Target, a DUF2913 family protein from Enterobacterales: MTEQNDLFRLTYALETAKDMHWNYRLLSDREWSGRNAVALSAGVNGIYLSRANLDVAFDDSGRQINPLTARLTGNVAGVMKLFNRCGWQAEPESGASLPHQYSLMARQGVPGKGD

Starting binder, a 123-residue nanobody (VHH): DVQLVESGGGLVQAGGSLRLSCAASGFKFSEEFMYWGRQAPGKGREWVSGITMSRGARYYASSVKGRFTISRDNAKNTLYLQMNNLKPEDTALYYCAPMNSLYSDSGKAIQYWGQGTQVTVSS

Predicted structure:
């Protein structure tokens, strides 16, 4: 697993979360922001990504090349551990205007020398 | 209803080629990140290749990179996998799937994949 590319490891984490009954949604621009954006519930286990953001976050080799933002609700500490086990980190985004927003960053320098 | 129908598998000798197809219906195919997976007997599912929606950026497992090419035709709602220089280790049931959860009328998240198409590579 740790020798798979960044996108593969993210996909694996998301599929694992879905098996653990997390809601996973890939939101359109209209669902992500503006007057018709999807409302988030803090009491529901949810992972929300932007289609536009995901579409440009990776190069052809599946390496992360642009920032990726997630909105996480529910047992956030639990899903952050899952991401970490899959070689990804979720860090709260600074600024108070958008609670539930986290930067997803593929971890570099993971044991398994010879990248 | 959501339907994914894989085809193009078969028996081929090592070094040969096959082209797999996945015909999709019942959802907005052009708006979905799509991938191919495979499952060999007695093994878990293995992610093989994925392709993004609009840019067509492509991702490959290290074991197939340089030999397999994923592509999509949004006008035909079809996903493809061109497999070259096949090896016995590529023997598996190949299936396609969308990355995003699709939802039923009851609001339940449903993960869809097809029945798959068998690829068998003889030495």
């Amino acid at each position: 697993m740790t020798e798979q590319n960044d996108l593969f490891r993210l996909t694996y984490a998301l599929e694992t979360a879905k098996d653990m009954h997390w809601n996973y949604r890939l939101l359109s621009d209209r669902e992500w922001s503006g007057r018709n954006a999807v409302a988030l519930s803090a009491g529901v286990n949810g992972i929300y990504l932007s289609r536009a953001n995901l579409d440009v976050a990776f190069d052809d080799s599946g390496r992360q090349i642009n920032p990726l933002t997630a909105r996480l609700t529910g047992n956030v500490a639990g899903v952050m551990k899952l991401f970490n086990r899959c070689g990804w980190q979720a860090e709260p985004e600074s600024g108070a205007s958008l609670p539930h927003q986290y930067s997803l960053m593929a971890r570099q320098g993971v044991p398994g020398k010879g990248d | 209803d959501v339907q994914l129908v894989e085809s193009g598998g078969g028996l081929v000798q090592a070094g040969g080629s096959l082209r797999l197809s996945c015909a999709a219906s019942g959802f907005k195919f052009s708006e979905e990140f799509m991938y191919w997976g495979r499952q060999a007997p007695g093994k878990g599912r293995e992610w093989v290749s994925g392709i993004t929606m609009s840019r067509g950026a492509r991702y490959y497992a290290s074991s197939v990179k340089g030999r397999f090419t994923i592509s999509r035709d949004n006008a035909k709602n079809t996903l493809y996998l061109q497999m070259n220089n096949l090896k016995p280790e590529d023997t598996a049931l190949y299936y396609c799937a969308p990355m995003n959860s699709l939802y039923s009328d009851s609001g339940k998240a449903i993960q869809y994949w097809g029945q798959g198409t068998q690829v068998t590579v003889s030495s």

Numbering is sequential along each chain rather than by an antibody scheme. The site on the target combines helical surfaces, carrying Leu7, Thr11, Lys18, Arg51, Leu54 and Asp55, with a strand that includes Tyr24, Arg25 and Leu26. Of the nanobody's three binding loops, CDR1 meets Arg51 and the two helical leucines, CDR2 gathers around Asp55 and reaches Leu7, and CDR3 lies against Thr11, Lys18 and the strand.

All structures and effects described here come from computation, not from experiment. Each design is made from and compared with the template, the best sequence so far, and its substitutions are carried forward only if it becomes the new template.

## Design 1: position 32

Changing binder Glu32 to Arg is predicted to impair binding severely. In the template, this CDR1 glutamate forms a salt bridge with target Arg51. Arginine would replace that attraction with two facing positive charges, a likely reason why the variant cannot be placed reliably on the target.

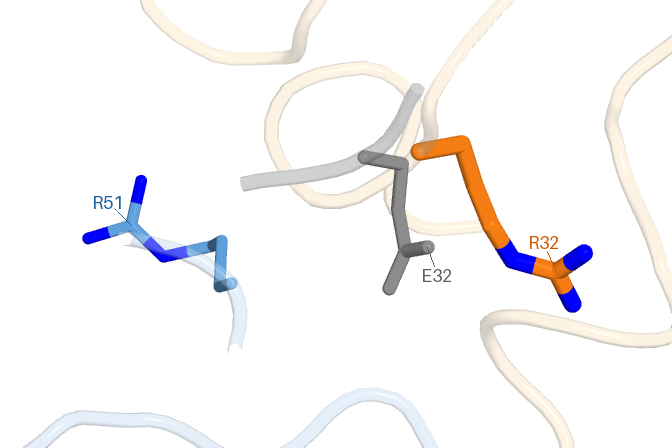
Glu32 to Arg beside target Arg51, with the old side chain in gray, the new one in orange and the target residue in blue. Only one of the repeated predictions is pictured each time, with dashes for its possible hydrogen bonds; the text follows the consensus of the predictions, so the two can differ.

## Design 2: position 31

The CDR1 substitution Glu31 to Asp leaves predicted binding about the same. Both residues hydrogen-bond to target Arg51 through the backbone, which a shorter side chain need not disturb. Aspartate also rests against Arg51, while binder Met53 loses its backbone hydrogen bond to target Asp55 and binder Arg55 its contact with target Val56.

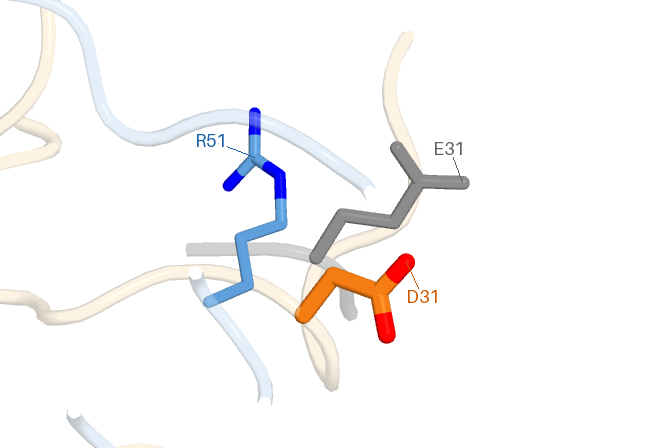
Glu31 to Asp, shown with target Arg51.

## Design 3: position 103

Tyr103 to Gln, in CDR3, is neither favored nor disfavored by the calculation. The tyrosine lies against target Arg25, whereas glutamine finds no lasting partner. An aromatic ring can interact well with arginine, but this particular pairing appears to contribute little.

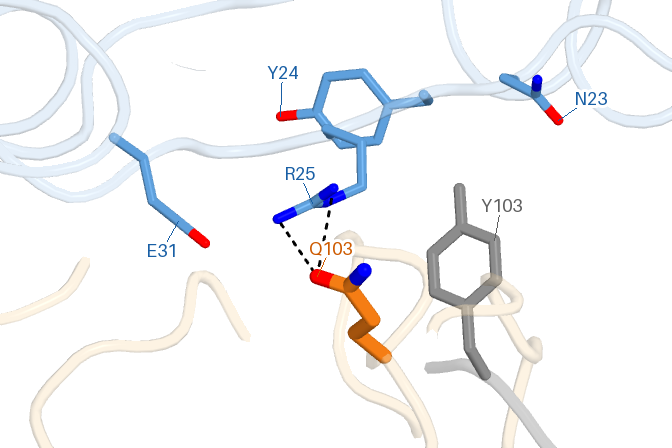
Tyr103 to Gln near target Asn23, Tyr24, Arg25 and Glu31.

## Design 4: positions 55, 58 and 99

Together, Arg55 to Gly, Arg58 to His and Met99 to Leu are strongly disfavored by the calculation. In the template's CDR2, Arg55 contacts target Val56 and Arg58 grazes the target loop from Asp59 to Ser61. In CDR3, Met99 sits against target Thr11, with a backbone hydrogen bond to target Lys18. No dependable complex emerges. Removing two positive charges near target aspartates could be responsible, as could a branched side chain at 99, but the effects cannot be separated.

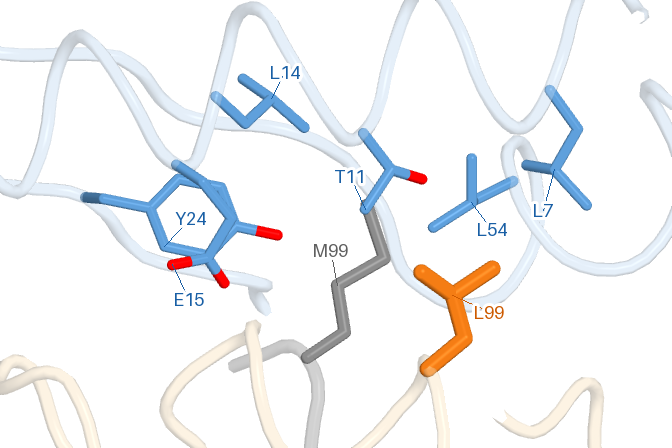
Met99 to Leu among target Leu7, Thr11, Leu14, Glu15, Tyr24 and Leu54.

## Design 5: position 54

With Ser54 to Lys in CDR2, the nanobody is predicted to bind better. Serine hydrogen-bonds to target Asp55, and lysine does so through its backbone. Elsewhere, binder Arg55 leaves target Val56, and binder Asn100 trades a hydrogen bond to the target Leu26 backbone for contact with target Tyr24. Positive charge near Asp55 may help, although no salt bridge appears. This design becomes the template.

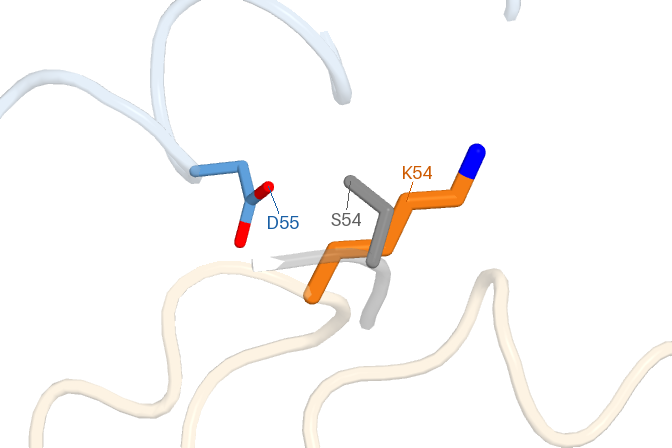
Ser54 to Lys next to target Asp55.

## Design 6: position 100

Asn100 to Ser, in CDR3, is predicted to impair binding. Asparagine touches both Tyr24 and Leu26 on the target strand, while serine keeps only Tyr24. The smaller side chain probably covers the strand less well, and a new contact between binder Trp47 and target Phe8 does not make up the difference.

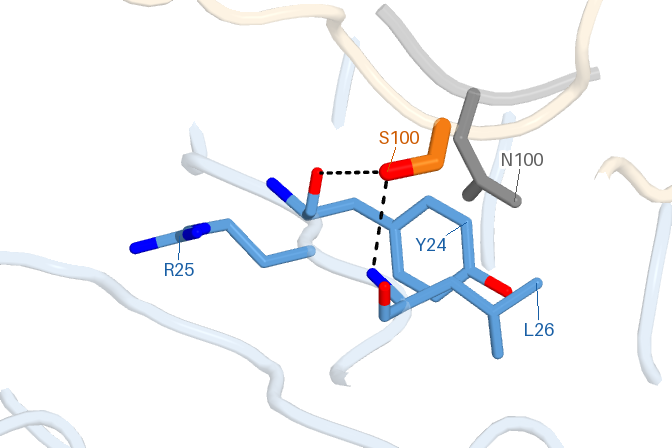
Asn100 to Ser beside target Tyr24, Arg25 and Leu26.

## Design 7: position 31

On the template carrying Lys54, Glu31 to Asp makes no appreciable difference to computed binding. The backbone hydrogen bond to target Arg51 persists, and binder Trp47 gains contact with target Phe8. Either acidic side chain seems to serve, and the template keeps its glutamate.

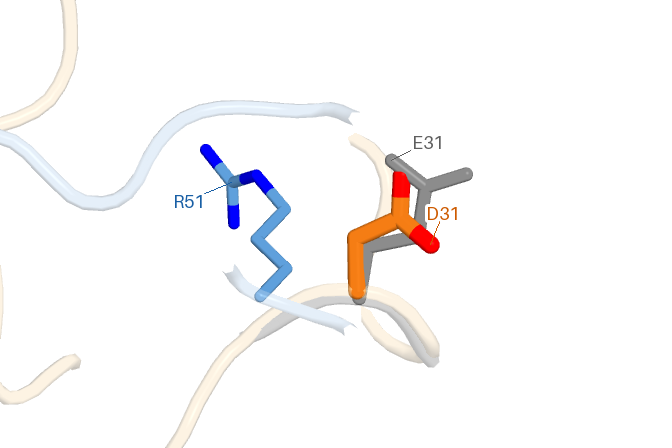
Glu31 to Asp alongside target Arg51.

## Design 8: position 58

The calculation strongly disfavors Arg58 to Gln in CDR2. In the current template, the backbone of Arg58 hydrogen-bonds to target Asn5 and to the backbone of target Asp60. Glutamine could in principle make both bonds, so these contacts do not explain why the modelled complex becomes uncertain. Arginine's charge may complement target Asp59 and Asp60, or its side chain may support the shape of CDR2.

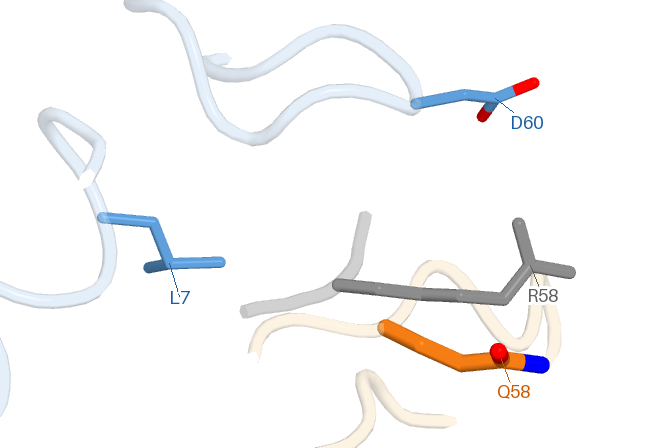
Arg58 to Gln, shown with target Leu7 and Asp60.

## Design 9: positions 32, 33 and 59

A binder combining Glu32 to Gln, Phe33 to Tyr and Tyr59 to Lys is predicted to bind far worse. The template's Glu32 pairs with target Arg51, Phe33 contacts target Leu7, and Tyr59 covers target Leu7, Phe8 and Thr11. The variant has no well-defined position on the target. It neutralizes a salt-bridge partner and brings a hydroxyl and a charge to a largely nonpolar patch, and any of these could be costly.

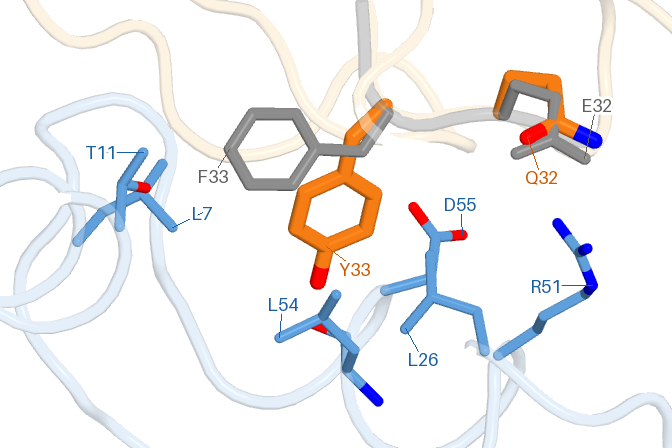
Phe33 to Tyr and Glu32 to Gln, overlaid on the earlier design's pose, near target Leu7, Arg51 and Leu54.

## Design 10: position 31

Binder Glu31 to Arg is predicted to impair binding greatly. The template's hydrogen bond to target Arg51 uses only the backbone of residue 31, yet with arginine there the complex cannot be modelled with confidence. Since glutamate and aspartate perform alike, repulsion from Arg51 is a reasonable inference. A side chain's charge can matter even where it forms no salt bridge.

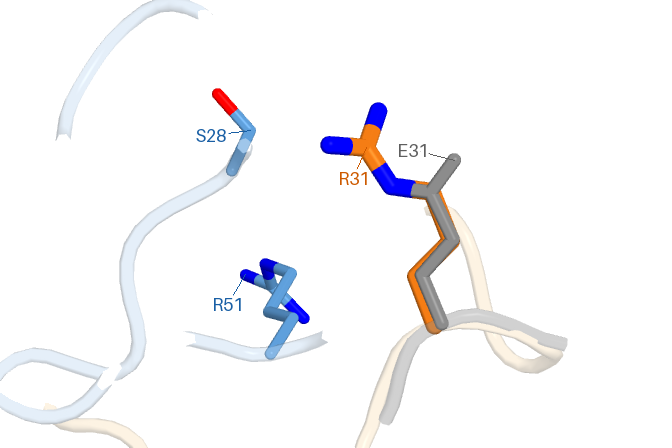
Glu31 to Arg near target Ser28 and Arg51.

## Design 11: positions 55, 100 and 111

Arg55 to Lys, Asn100 to Asp and Gln111 to Asp together leave the nanobody's predicted binding essentially unchanged. Lys55 preserves arginine's packing and backbone hydrogen bond with target Asp55. Asp100 shifts from target Tyr24 and Leu26 to Arg25 and Leu26, hydrogen-bonds to the Leu26 backbone and forms a salt bridge with target Arg51. Asp111, however, loses glutamine's hydrogen bond to target Lys18. Gains and losses may cancel, and none of the three is retained.

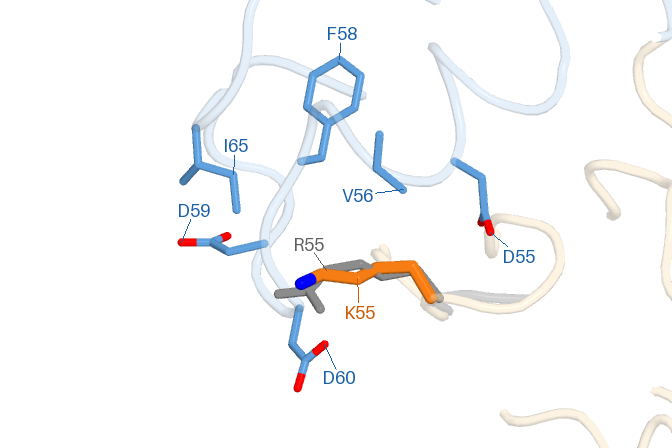
Arg55 to Lys with target Asp55, Val56, Phe58, Asp59, Asp60 and Ile65.

## Design 12: positions 31, 102 and 109

The combination of Glu31 to Asp, Leu102 to Glu and Ala109 to Asp is favored by the calculation. Binder residue 31 keeps its backbone hydrogen bond to target Arg51, neither CDR3 position has a stable target contact before or after, and binder Gln111 loses its hydrogen bond to target Lys18. The contacts thus leave the gain unexplained. Asp31 alone made no difference, which points toward one or both new CDR3 acids. All three substitutions enter the template.

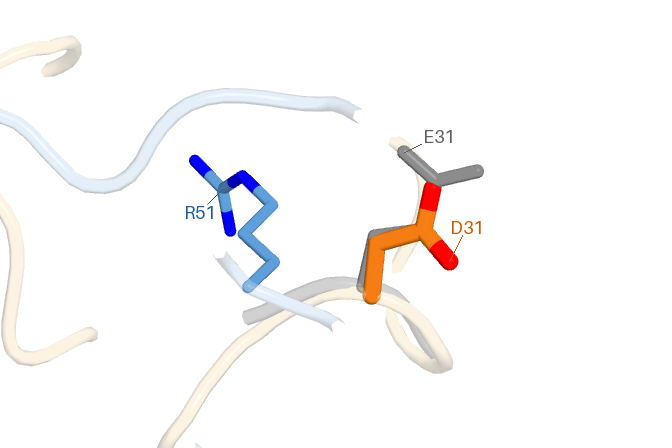
Glu31 to Asp next to target Arg51.

## Design 13: positions 31, 33 and 59

With Asp31 to Ile, Phe33 to Tyr and Tyr59 to Leu, the nanobody is predicted to bind much worse. In the template, the Asp31 backbone bonds to target Arg51, Phe33 meets target Leu7, and Tyr59 spans target Leu7, Phe8 and Thr11. The variant yields no trustworthy arrangement. Loss of the acid or altered aromatic packing could explain this. Tyr33 also appears in design 9, but never alone, so it cannot be singled out.

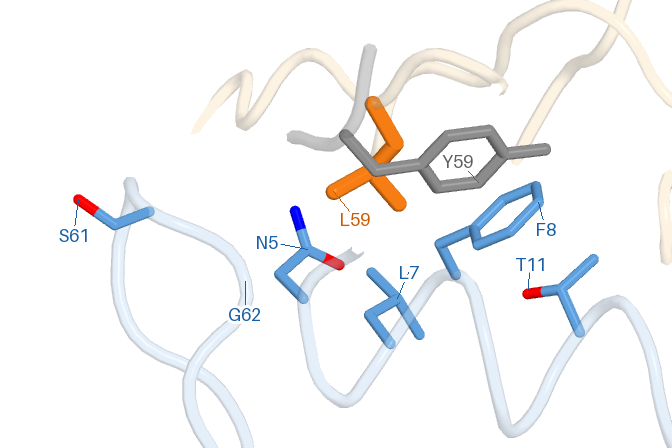
Tyr59 to Leu near target Asn5, Leu7, Phe8 and Thr11.

## Design 14: position 100

Applied to the current template, Asn100 to Ser is disfavored by the calculation. Asparagine here only brushes target Tyr24 and Leu26. Serine settles against Leu26, and binder Arg45 gains a salt bridge with target Asp19. These apparent gains do not account for the outcome, and they show that added contacts need not mean better predicted binding.

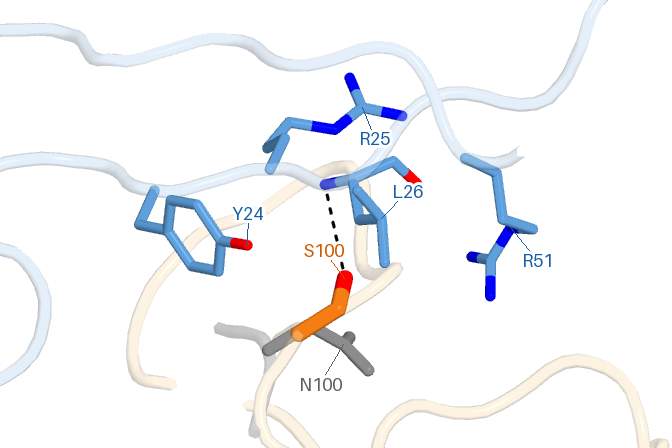
Asn100 to Ser with target Tyr24, Arg25, Leu26 and Arg51.

## Design 15: positions 99, 100 and 101

Three adjacent CDR3 substitutions, Met99 to Glu, Asn100 to Asp and Ser101 to Gly, are predicted to impair binding sharply. Met99 lies against target Thr11 and Glu15, while Asn100 lightly touches target Tyr24 and Leu26, and Ser101 just reaches target Lys18. The variant's placement is unresolved. Glutamate at 99 may be repelled by Glu15, and glycine may loosen the loop. Asp100 was tolerated in design 11, though with different partners.

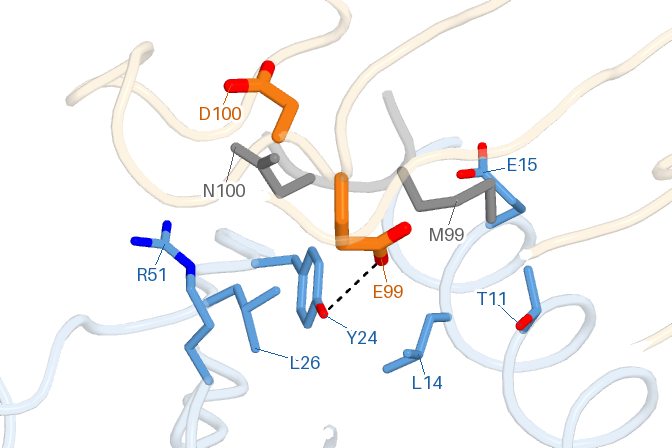
Met99 to Glu and Asn100 to Asp among target Thr11, Glu15, Tyr24, Leu26 and Arg51.

## Design 16: position 53

Met53 to Trp, in CDR2, is heavily disfavored by the calculation. Methionine fits against target Arg51 and Asp55 and makes a backbone hydrogen bond to the latter. With tryptophan, no convincing complex is found. Its large, rigid ring probably cannot fit where the flexible methionine follows the helix surface.

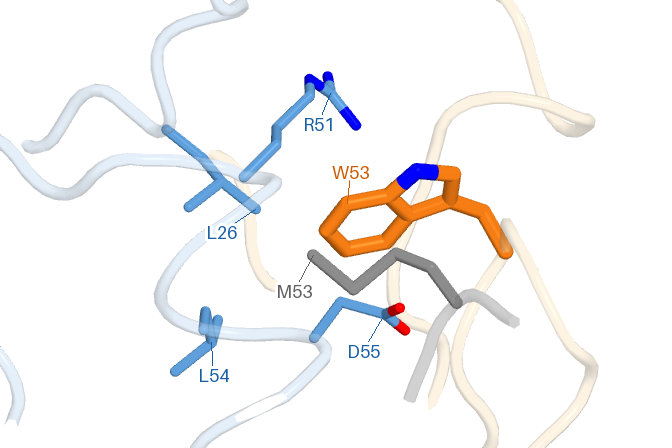
Met53 to Trp beside target Leu26, Arg51, Leu54 and Asp55.

## Design 17: positions 32, 59 and 100

A nanobody bearing Glu32 to Asp, Tyr59 to Arg and Asn100 to Phe is predicted to bind far worse. The original residues supply, respectively, the salt bridge to target Arg51, cover for target Leu7, Phe8 and Thr11, and slight contact with the target strand. The model is too uncertain to assign new contacts. A shorter acid, a charge on the nonpolar patch and a bulky ring by the strand are all possible causes.

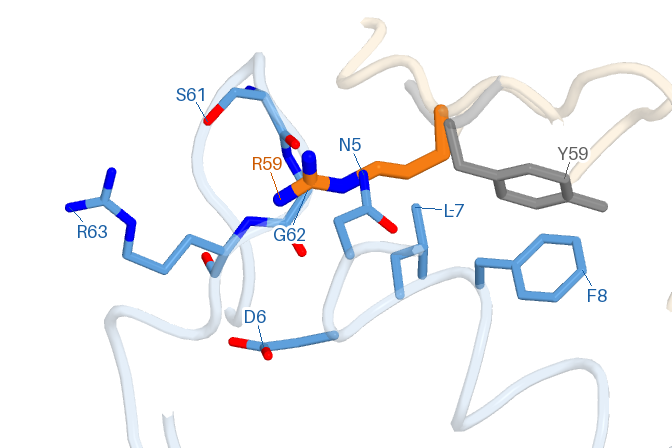
Tyr59 to Arg, overlaid on the earlier design's pose, near target Asn5, Asp6, Leu7 and Phe8.

## Design 18: position 110

Ile110 to Pro, in CDR3, is predicted to improve binding. Neither residue makes sustained contact with the target, but the neighboring binder Asp109 now forms a salt bridge with target Lys18. Proline restricts backbone rotation and may hold the loop in a shape that presents this aspartate. The design becomes the template.

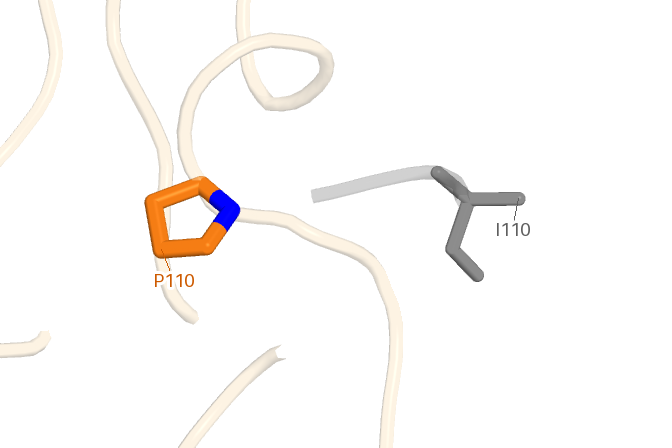
Ile110 to Pro, with the old binder overlaid on the new pose and no target residue near enough to draw.

## Design 19: position 100

In the presence of Pro110, binder Asn100 to Ser is predicted to impair binding severely. The backbone of Asn100 hydrogen-bonds to target Tyr24, whereas serine only skims Tyr24, Arg25 and Leu26. The salt bridge between binder Asp109 and target Lys18 also disappears, suggesting that asparagine helps organize CDR3 as a whole. The template keeps Asn100.

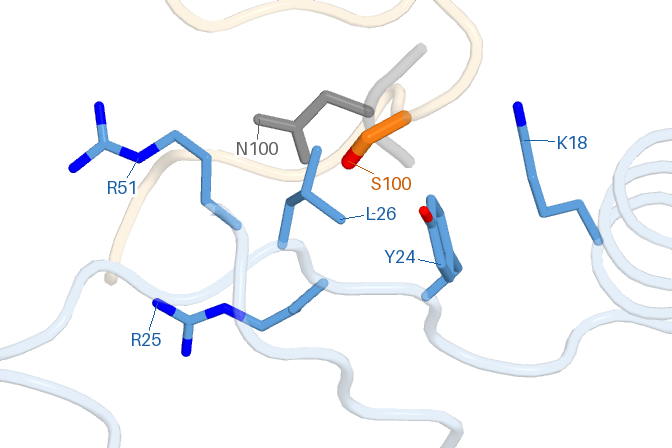
Asn100 to Ser among target Lys18, Tyr24, Arg25, Leu26 and Arg51.

## The final design and what the target wants

The best sequence overall is that of design 18: DVQLVESGGGLVQAGGSLRLSCAASGFKFSDEFMYWGRQAPGKGREWVSGITMKRGARYYASSVKGRFTISRDNAKNTLYLQMNNLKPEDTALYYCAPMNSEYSDSGKDPQYWGQGTQVTVSS

It carries Glu31 to Asp, Ser54 to Lys, Leu102 to Glu, Ala109 to Asp and Ile110 to Pro. It is predicted to bind far better than the starting nanobody, and its interface is modelled with confidence.

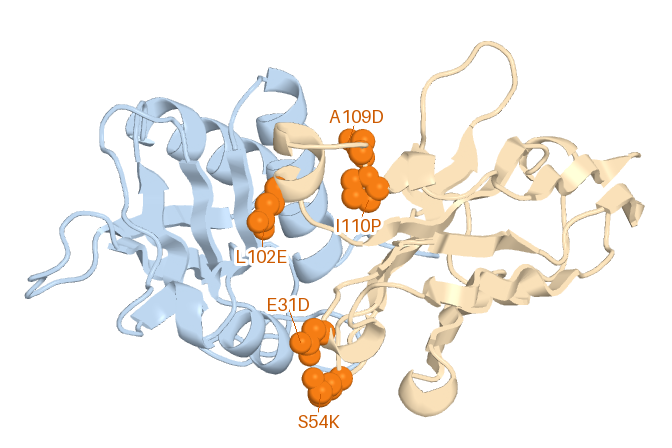
The whole final complex, with the target in pale blue, the binder in pale orange and the side chains that differ from the start as orange spheres.

Opposite target Arg51, the predictions favor an acidic CDR1, with glutamate at 32 for the salt bridge and either acid at 31. Around target Asp55 and the acidic loop beyond it, they favor a CDR2 rich in backbone hydrogen bonds, with flexible methionine at 53, lysine at 54 and arginine at 58. Binder Phe33 and Tyr59 cover the nonpolar patch around target Leu7 and appear worth keeping, although they were changed only in combinations.

In CDR3, the favored arrangement places Met99 against target Thr11, Glu15 and Tyr24, with Asn100 and Ser101 hydrogen-bonded to Tyr24. Binder Glu102 pairs with target Arg25, despite lying near the target's own Glu31, and binder Asp109 pairs with target Lys18, apparently helped by proline at 110.

The predictions argue against arginine at binder position 31 or 32, tryptophan at 53, glutamine at 58 and serine at 100. With less certainty, because the evidence comes from combined substitutions, they also discourage charged side chains at 59 and 99.